Q: The target is the lysozyme inhibitor LprI N-terminal domain-containing protein from Pseudoalteromonas: MKRTNLMALSLLLAPSVHALDNLRDCSALESDHPEKAKKYIQCLDQNIELLKSSEQTWFQKLKLDIEKIQEDTGNTQLLPIIKRAASNQVNYMEDTCRWRYLHKMPNPTKAAIAYKTCEINLRKQNLETLKMPY

The starting binder is a nanobody, numbered sequentially: EVQLVESGGGLVQAGGSLRLSCAASGSIFYFYLMRWYRQAPGKQRELVASILRSGSADYVDSVKGRFTISRDNAENTLYLQMNSLKPEDTAVYYCWDRDGEFSTKTYWGQGTQVTVSS

Backbone model:
Amino acid sequence: MKRTNLMALSLLLAPSVHALDNLRDCSALESDHPEKAKKYIQCLDQNIELLKSSEQTWFQKLKLDIEKIQEDTGNTQLLPIIKRAASNQVNYMEDTCRWRYLHKMPNPTKAAIAYKTCEINLRKQNLETLKMPY
Amino acid sequence: EVQLVESGGGLVQAGGSLRLSCAASGSIFYFYLMRWYRQAPGKQRELVASILRSGSADYVDSVKGRFTISRDNAENTLYLQMNSLKPEDTAVYYCWDRDGEFSTKTYWGQGTQVTVSS
């Protein structure tokens, strides 16, 4: 099966293979030991980037839908509120994960892992919120 | 896919003002740290001002009291208000962003020219 056309279509509209179900399983790499933890942290970072990409895709869908709804109805308050909610979600996530980081200091490896696992969990939750029907 | 685009540069007389803007496209996630840099002909690129997502700002001494950095997190946009401009402020001004507190991903704009005539 040729990837080029199918992958482009799958990202936008088609019922695709479960892209978020394809987050990498990092559990076999889990380690607090600094040398071994480098691969674990790399795996967590890869999942963070996948989640960021998915969040961007779903937010763009929401933005376009809401722009059309505002155009059709004249209700111009929807998009500003949605953008502010996205900004507040980022602030919430960073503060929530920062205290978990600080709780593990002075061990920098444990602190980094705590932050990144926290970020993964909150980005998954945000993604589910972005997917909610409206 | 993220692109930073600066605008608001131009030619202005000494003592004048300009407002620079930097808009991000292709990303809807708000950057943690944003900065303005500038590069005069034949010189190294230098930091001008920094701002955190919280709004906490910092400046180099040569622009303190004259320049104000600000950001609009909901619009993912960075600003530099430049007042009391001097000929030595002449440079290409660049927007720079980092997307997370612990991220190594950074982005540069293409630059906007600011020319201050005496």

A: All structures and binding effects here are computed, and however plausible, they remain unmeasured.

Q: The first mutant combines binder edits R53Q and F102Y. R53 touches target V90 and forms a salt bridge with E94, while F102 rests against target Y101 and Y115. Is this a predicted downgrade from the parent, here the starting design?

A: Yes, a downgrade, with no reliable pose. Losing the salt bridge could matter, but so could the added hydroxyl at 102.

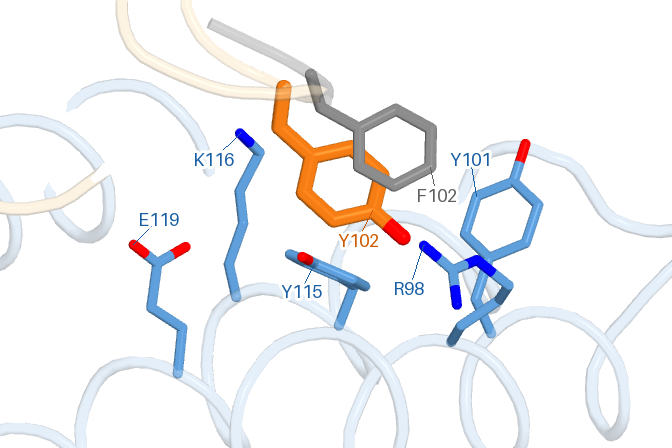
F102Y overlaid on the parent's pose near target R98, Y101, Y115 and K116, with the old side chain gray, the new orange and the target blue. Each close-up shows one of several predicted models, with close polar atoms joined by dashes; a bond that most other predictions lack is treated as absent in the text.

Q: Can R53Y with F102Y, replacing the same contacts, be regarded as beneficial?

A: No, it is predicted to be detrimental, and the pose is again uncertain. Both mutants remove the arginine and add Y102, so the causes cannot be separated.

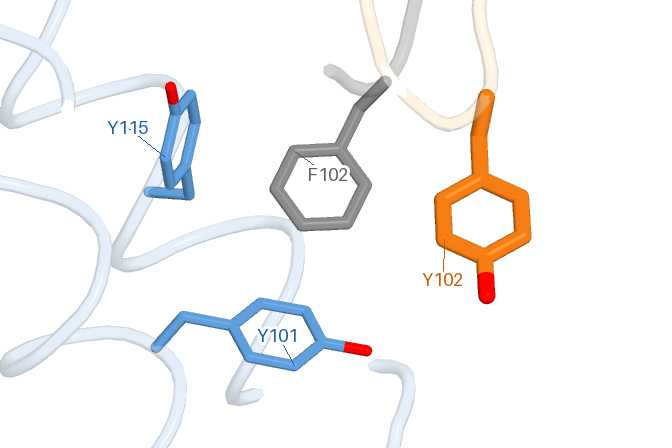
F102Y overlaid on the parent's pose beside target Y101 and Y115.

Q: Binder K105 lies against target E49, forming a salt bridge. How would you characterise K105R?

A: Unfavourable: predicted binding suffers, and no clear pose emerges. The charge is preserved, so arginine's broader tip may fit less well.

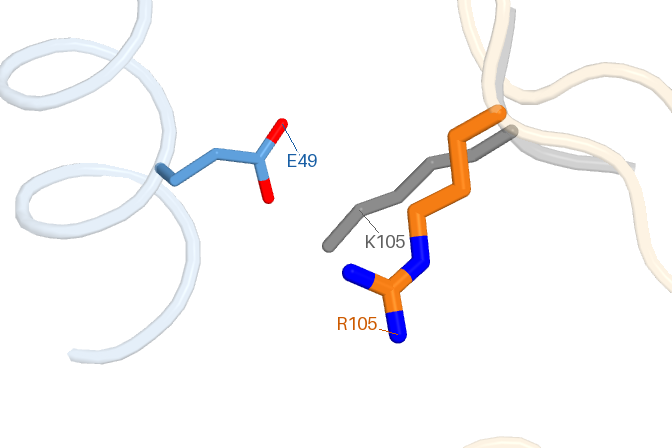
K105R beside target E49.

Q: Binder F29 touches target K52, E55 and Q56. Binder D99 pairs with target K52 but sits near the like-charged E49. Does F29L with D99T leave binding better or worse?

A: Worse, by prediction, with placement unresolved. Threonine removes the repulsion but also the salt bridge, perhaps a poor trade, though the smaller residue at 29 may contribute.

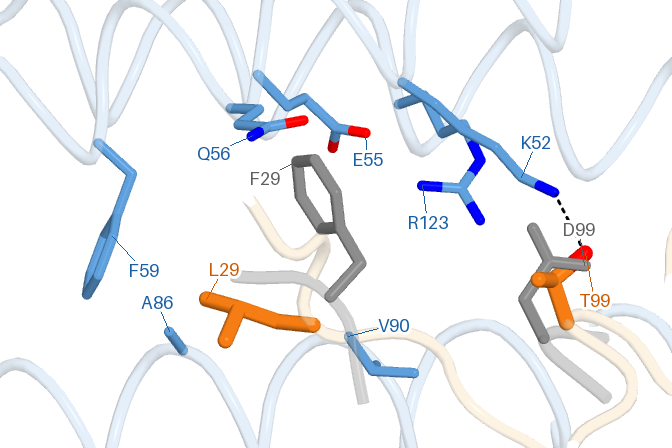
F29L and D99T with target K52, E55, Q56 and F59.

Q: At those same positions, how do F29M and D99R affect affinity?

A: Predicted affinity decreases, without a trustworthy pose. Arginine could attract target E49 yet repel K52; methionine's share is unknown.

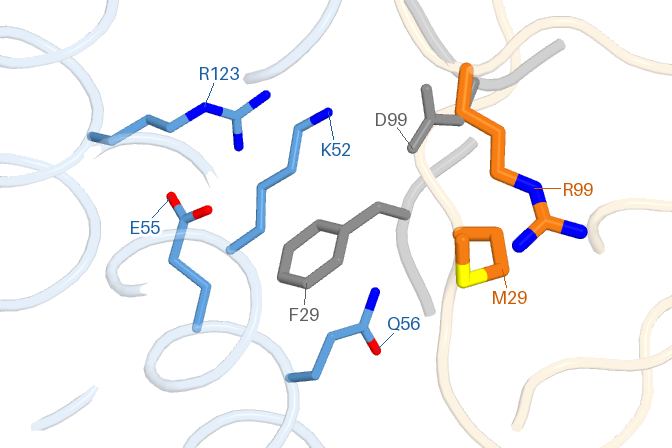
F29M and D99R with target K52, E55, Q56 and R123.

Q: Binder G26 makes a backbone hydrogen bond to target Q56, and F102 meets the target tyrosines. Should G26A with F102K be considered a downgrade?

A: No, a predicted upgrade, and it becomes the parent. A26 rests against Q56, while K102 still touches Y101 and Y115 and adds a backbone hydrogen bond to target K116. Lysine's long hydrocarbon stem can plausibly lie along aromatic rings. Binder S27 also reaches target F59, and binder Y30 shifts from target A86 and S87 to K52 and R123. Neither edit can be credited alone.

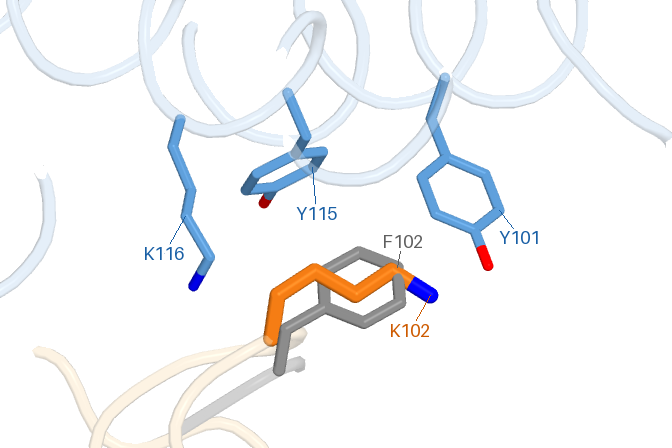
F102K with target Y101, Y115 and K116.

Q: Binder Y30 now touches target K52, E55 and R123, hydrogen-bonding to E55. Binder Y32 only grazes target E94 and R98. Are Y30R and Y32R together beneficial?

A: No, they are predicted to be strongly detrimental, leaving no dependable pose. Both put positive charge near basic target residues, and losing the ring at 30 may compound that.

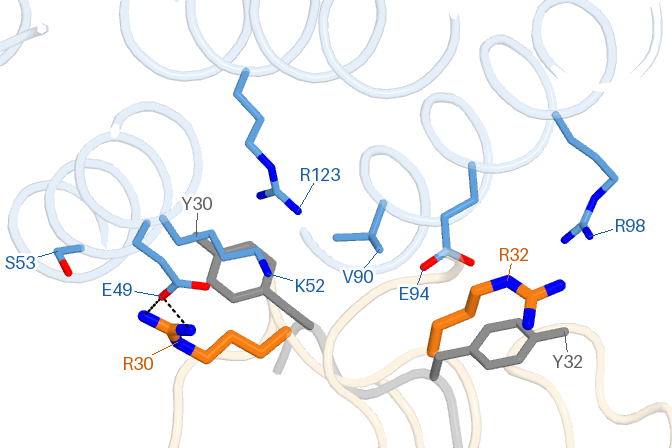
Y30R and Y32R with target K52, E94, R98 and R123.

Q: In this parent, binder R53 hydrogen-bonds to target S87 and N91 and lies against V90. Characterise R53V.

A: Very unfavourable: predicted binding suffers greatly, and the pose is uncertain. Valine is short and its side chain cannot hydrogen-bond, so it probably leaves those polar partners unsatisfied.

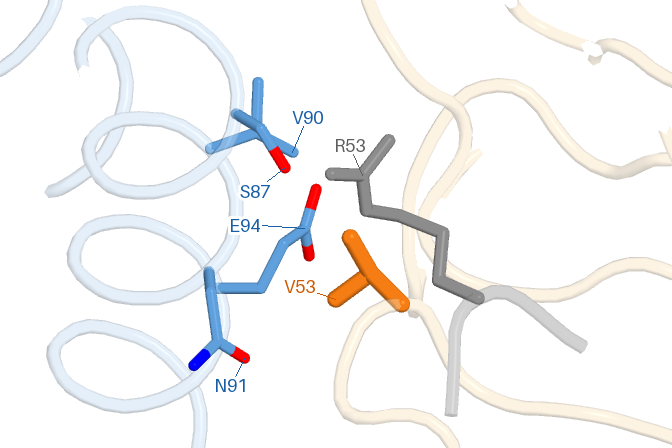
R53V with target S87, V90, N91 and E94.

Q: R53K alters that same site, and D99Y replaces the binder's acid paired with target K52. Together, better or worse?

A: Much worse in the prediction, with no settled placement. Lysine keeps the charge but lacks arginine's spread of hydrogen-bond donors, and tyrosine cannot form the salt bridge. Either could be responsible.

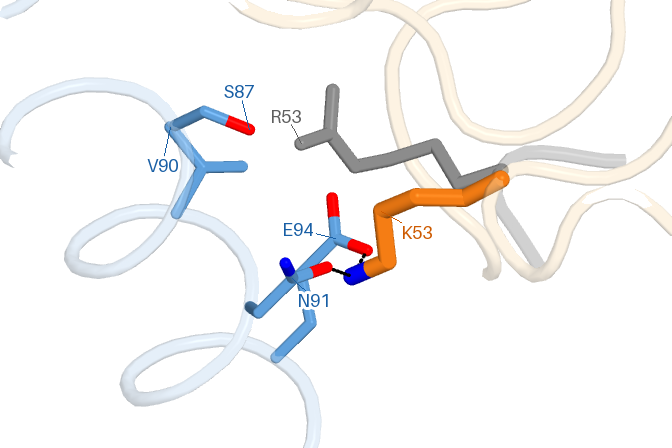
R53K with target S87, V90, N91 and E94.

Q: Binder S27 touches target F59 and hydrogen-bonds to Q60. What does S27N do to affinity?

A: Predicted affinity decreases sharply. No reliable pose shows why, though asparagine's amide may have the wrong geometry here.

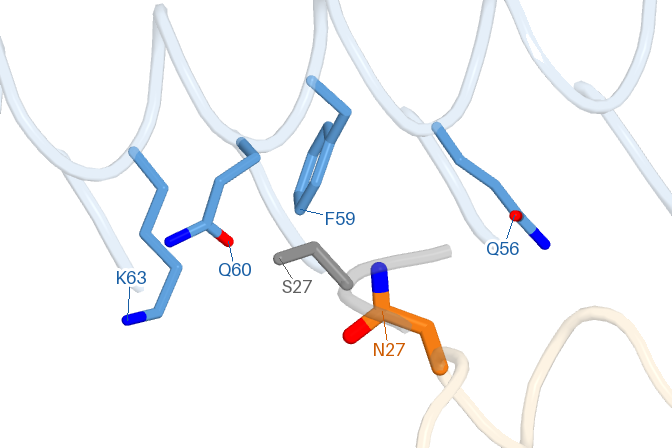
S27N with target Q56, F59, Q60 and K63.

Q: S27Y replaces that same serine, and Y32H replaces the binder tyrosine grazing target E94 and R98. Is the pair a downgrade?

A: No, a predicted upgrade, and the new parent. Y27 lies against target F59 and K63, with a backbone hydrogen bond to Q56. H32 touches and hydrogen-bonds to E94. Binder Y30 also gains target V90, and binder E101 gains E94. The broad ring at 27 and the compact polar ring at 32 may both help.

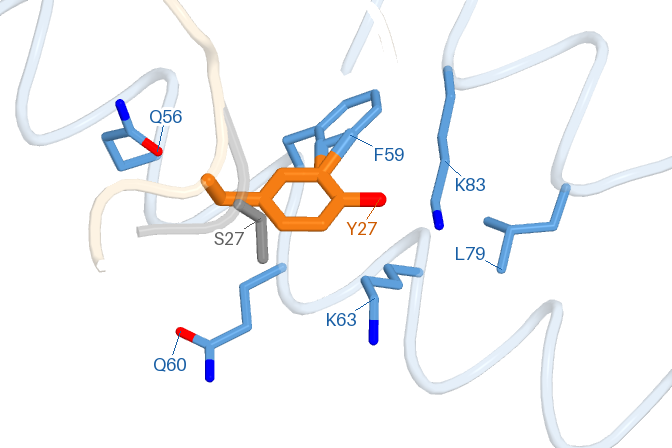
S27Y with target Q56, F59, Q60 and K63.

Q: Can Y27R, replacing the ring against target F59 and K63, be regarded as beneficial?

A: No, it is predicted to be inconsequential, so Y27 stays. R27 merely brushes target Q56, and binder I28 loses contacts, but binder A26 hydrogen-bonds to Q56 through its backbone and binder F29 reaches F59. The loop seems to compensate, suggesting the ring is not essential.

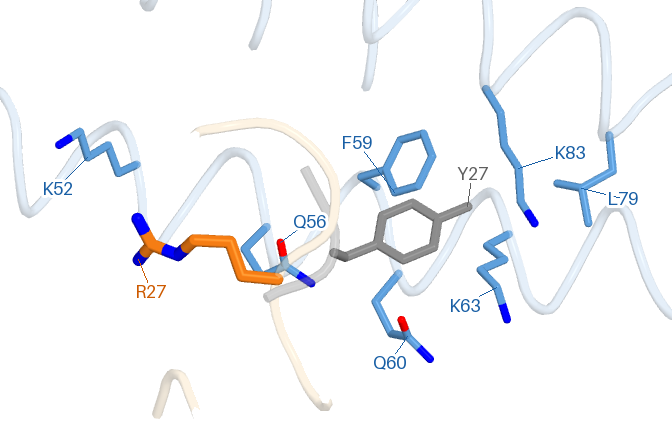
Y27R with target Q56, F59, Q60 and K63.

Q: Binder R53 still engages target S87, V90 and N91. How would you characterise R53N?

A: Unfavourable: predicted binding suffers. N53 hydrogen-bonds to N91 and E94 but gives up S87 and V90, and binder I28 loses its contact with target F59 and its backbone bond to Q56. Polarity without arginine's reach appears insufficient.

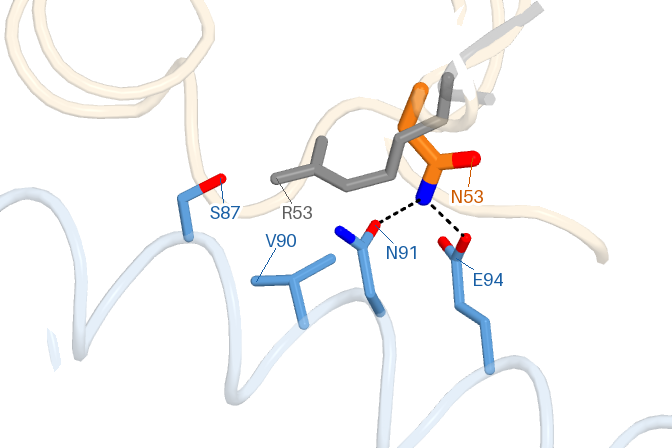
R53N with target S87, V90, N91 and E94.

Q: Binder F29 now only skims target V90. Does F29S leave binding better or worse?

A: Better, as predicted, and it is carried forward. S29 likewise only skims V90, so the contacts do not explain the gain. It does caution against blaming the earlier losses with F29L and F29M on the missing ring.

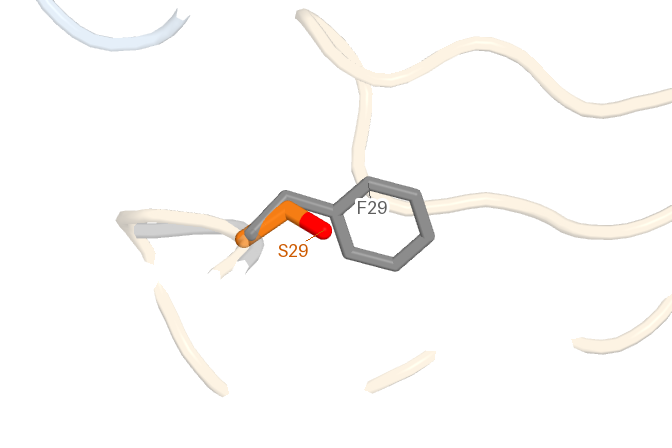
F29S, with no target residue close enough to draw.

Q: Binder Y30 touches target K52, E55, Q56, V90 and R123, hydrogen-bonding to E55 and the K52 backbone. Evaluate the effect of Y30G on affinity.

A: Predicted affinity decreases. G30 makes only faint contact with target V90, E94 and R123, and binder Y27 loses its hydrogen bonds to Q56 and Q60. The tyrosine probably both fills this space and steadies the loop.

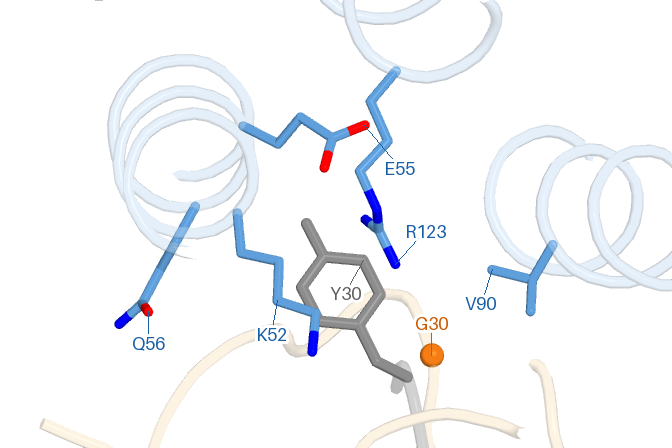
Y30G with target K52, E55, Q56, V90 and R123.

Q: Binder Y27 engages target Q56, F59, Q60 and K63, and H32 bonds to target E94. Is Y27S with H32Y a downgrade?

A: Yes, a large predicted downgrade, with no convincing pose. Reverting both, now with S29 present, supports the pair's value without showing which matters more.

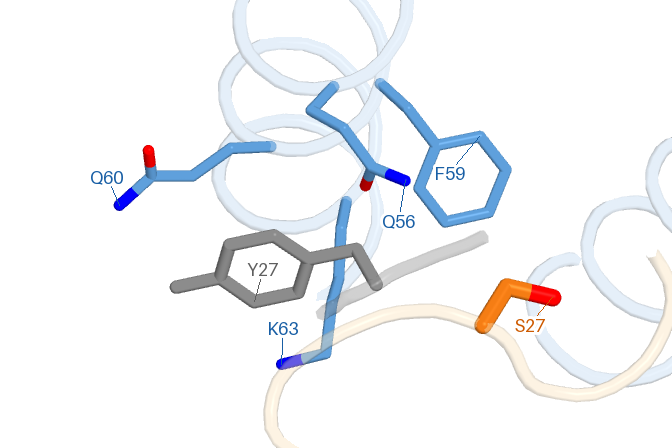
Y27S overlaid on the parent's pose with target Q56, F59, Q60 and K63.

Q: Binder I28 nestles against target E55, Q56, F59 and A86, with a backbone hydrogen bond to Q56. R53 holds target S87, V90 and N91. Is I28L with R53K beneficial?

A: No, it is predicted to be severely detrimental, and the pose is unresolved. Leucine's different branching may fit poorly, but R53K also appeared in an earlier steep loss, so I28L need not be the cause.

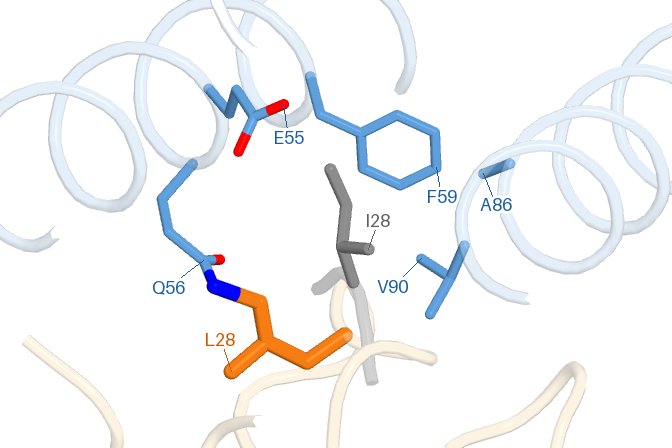
I28L with target E55, Q56, F59, A86 and V90.

Q: Which design comes out best?

A: The one carrying G26A, S27Y, F29S, Y32H and F102K. It is predicted to bind far better than the start, with moderate confidence in its interface: EVQLVESGGGLVQAGGSLRLSCAASAYISYFHLMRWYRQAPGKQRELVASILRSGSADYVDSVKGRFTISRDNAENTLYLQMNSLKPEDTAVYYCWDRDGEKSTKTYWGQGTQVTVSS

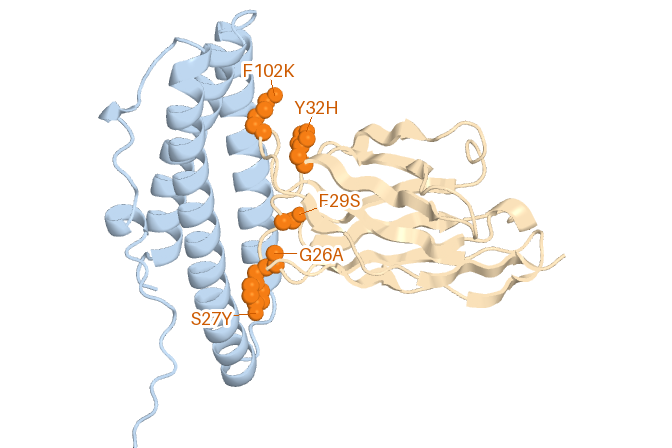
The final complex, target pale blue and binder pale orange, with changed side chains as orange spheres.

Q: What does this target want from a binder?

A: The predictions favour a CDR1 loop fitted closely against the target's helices. Binder Y30 supplies a hydrogen-bonding ring among target K52, E55 and R123, and I28 a hydrophobic side chain against F59. Position 27 takes tyrosine or arginine, position 29 suits a small serine, and histidine at 32 offers a hydrogen bond to target E94. In CDR2, position 53 favours arginine, long and rich in donors, for target S87, V90 and N91.

Around these, binder K102 lies along target Y101 and Y115. Binder E75, D99, E101 and K105 pair with target K83, K52, R98 and E49 respectively, though E75 and E101 are never varied.

The predictions argue against replacing R53, stripping away the Y30 side chain, placing asparagine at 27 or arginine at 105, and putting arginines at both 30 and 32. Every mutant lacking D99 also fares worse, though always alongside another edit.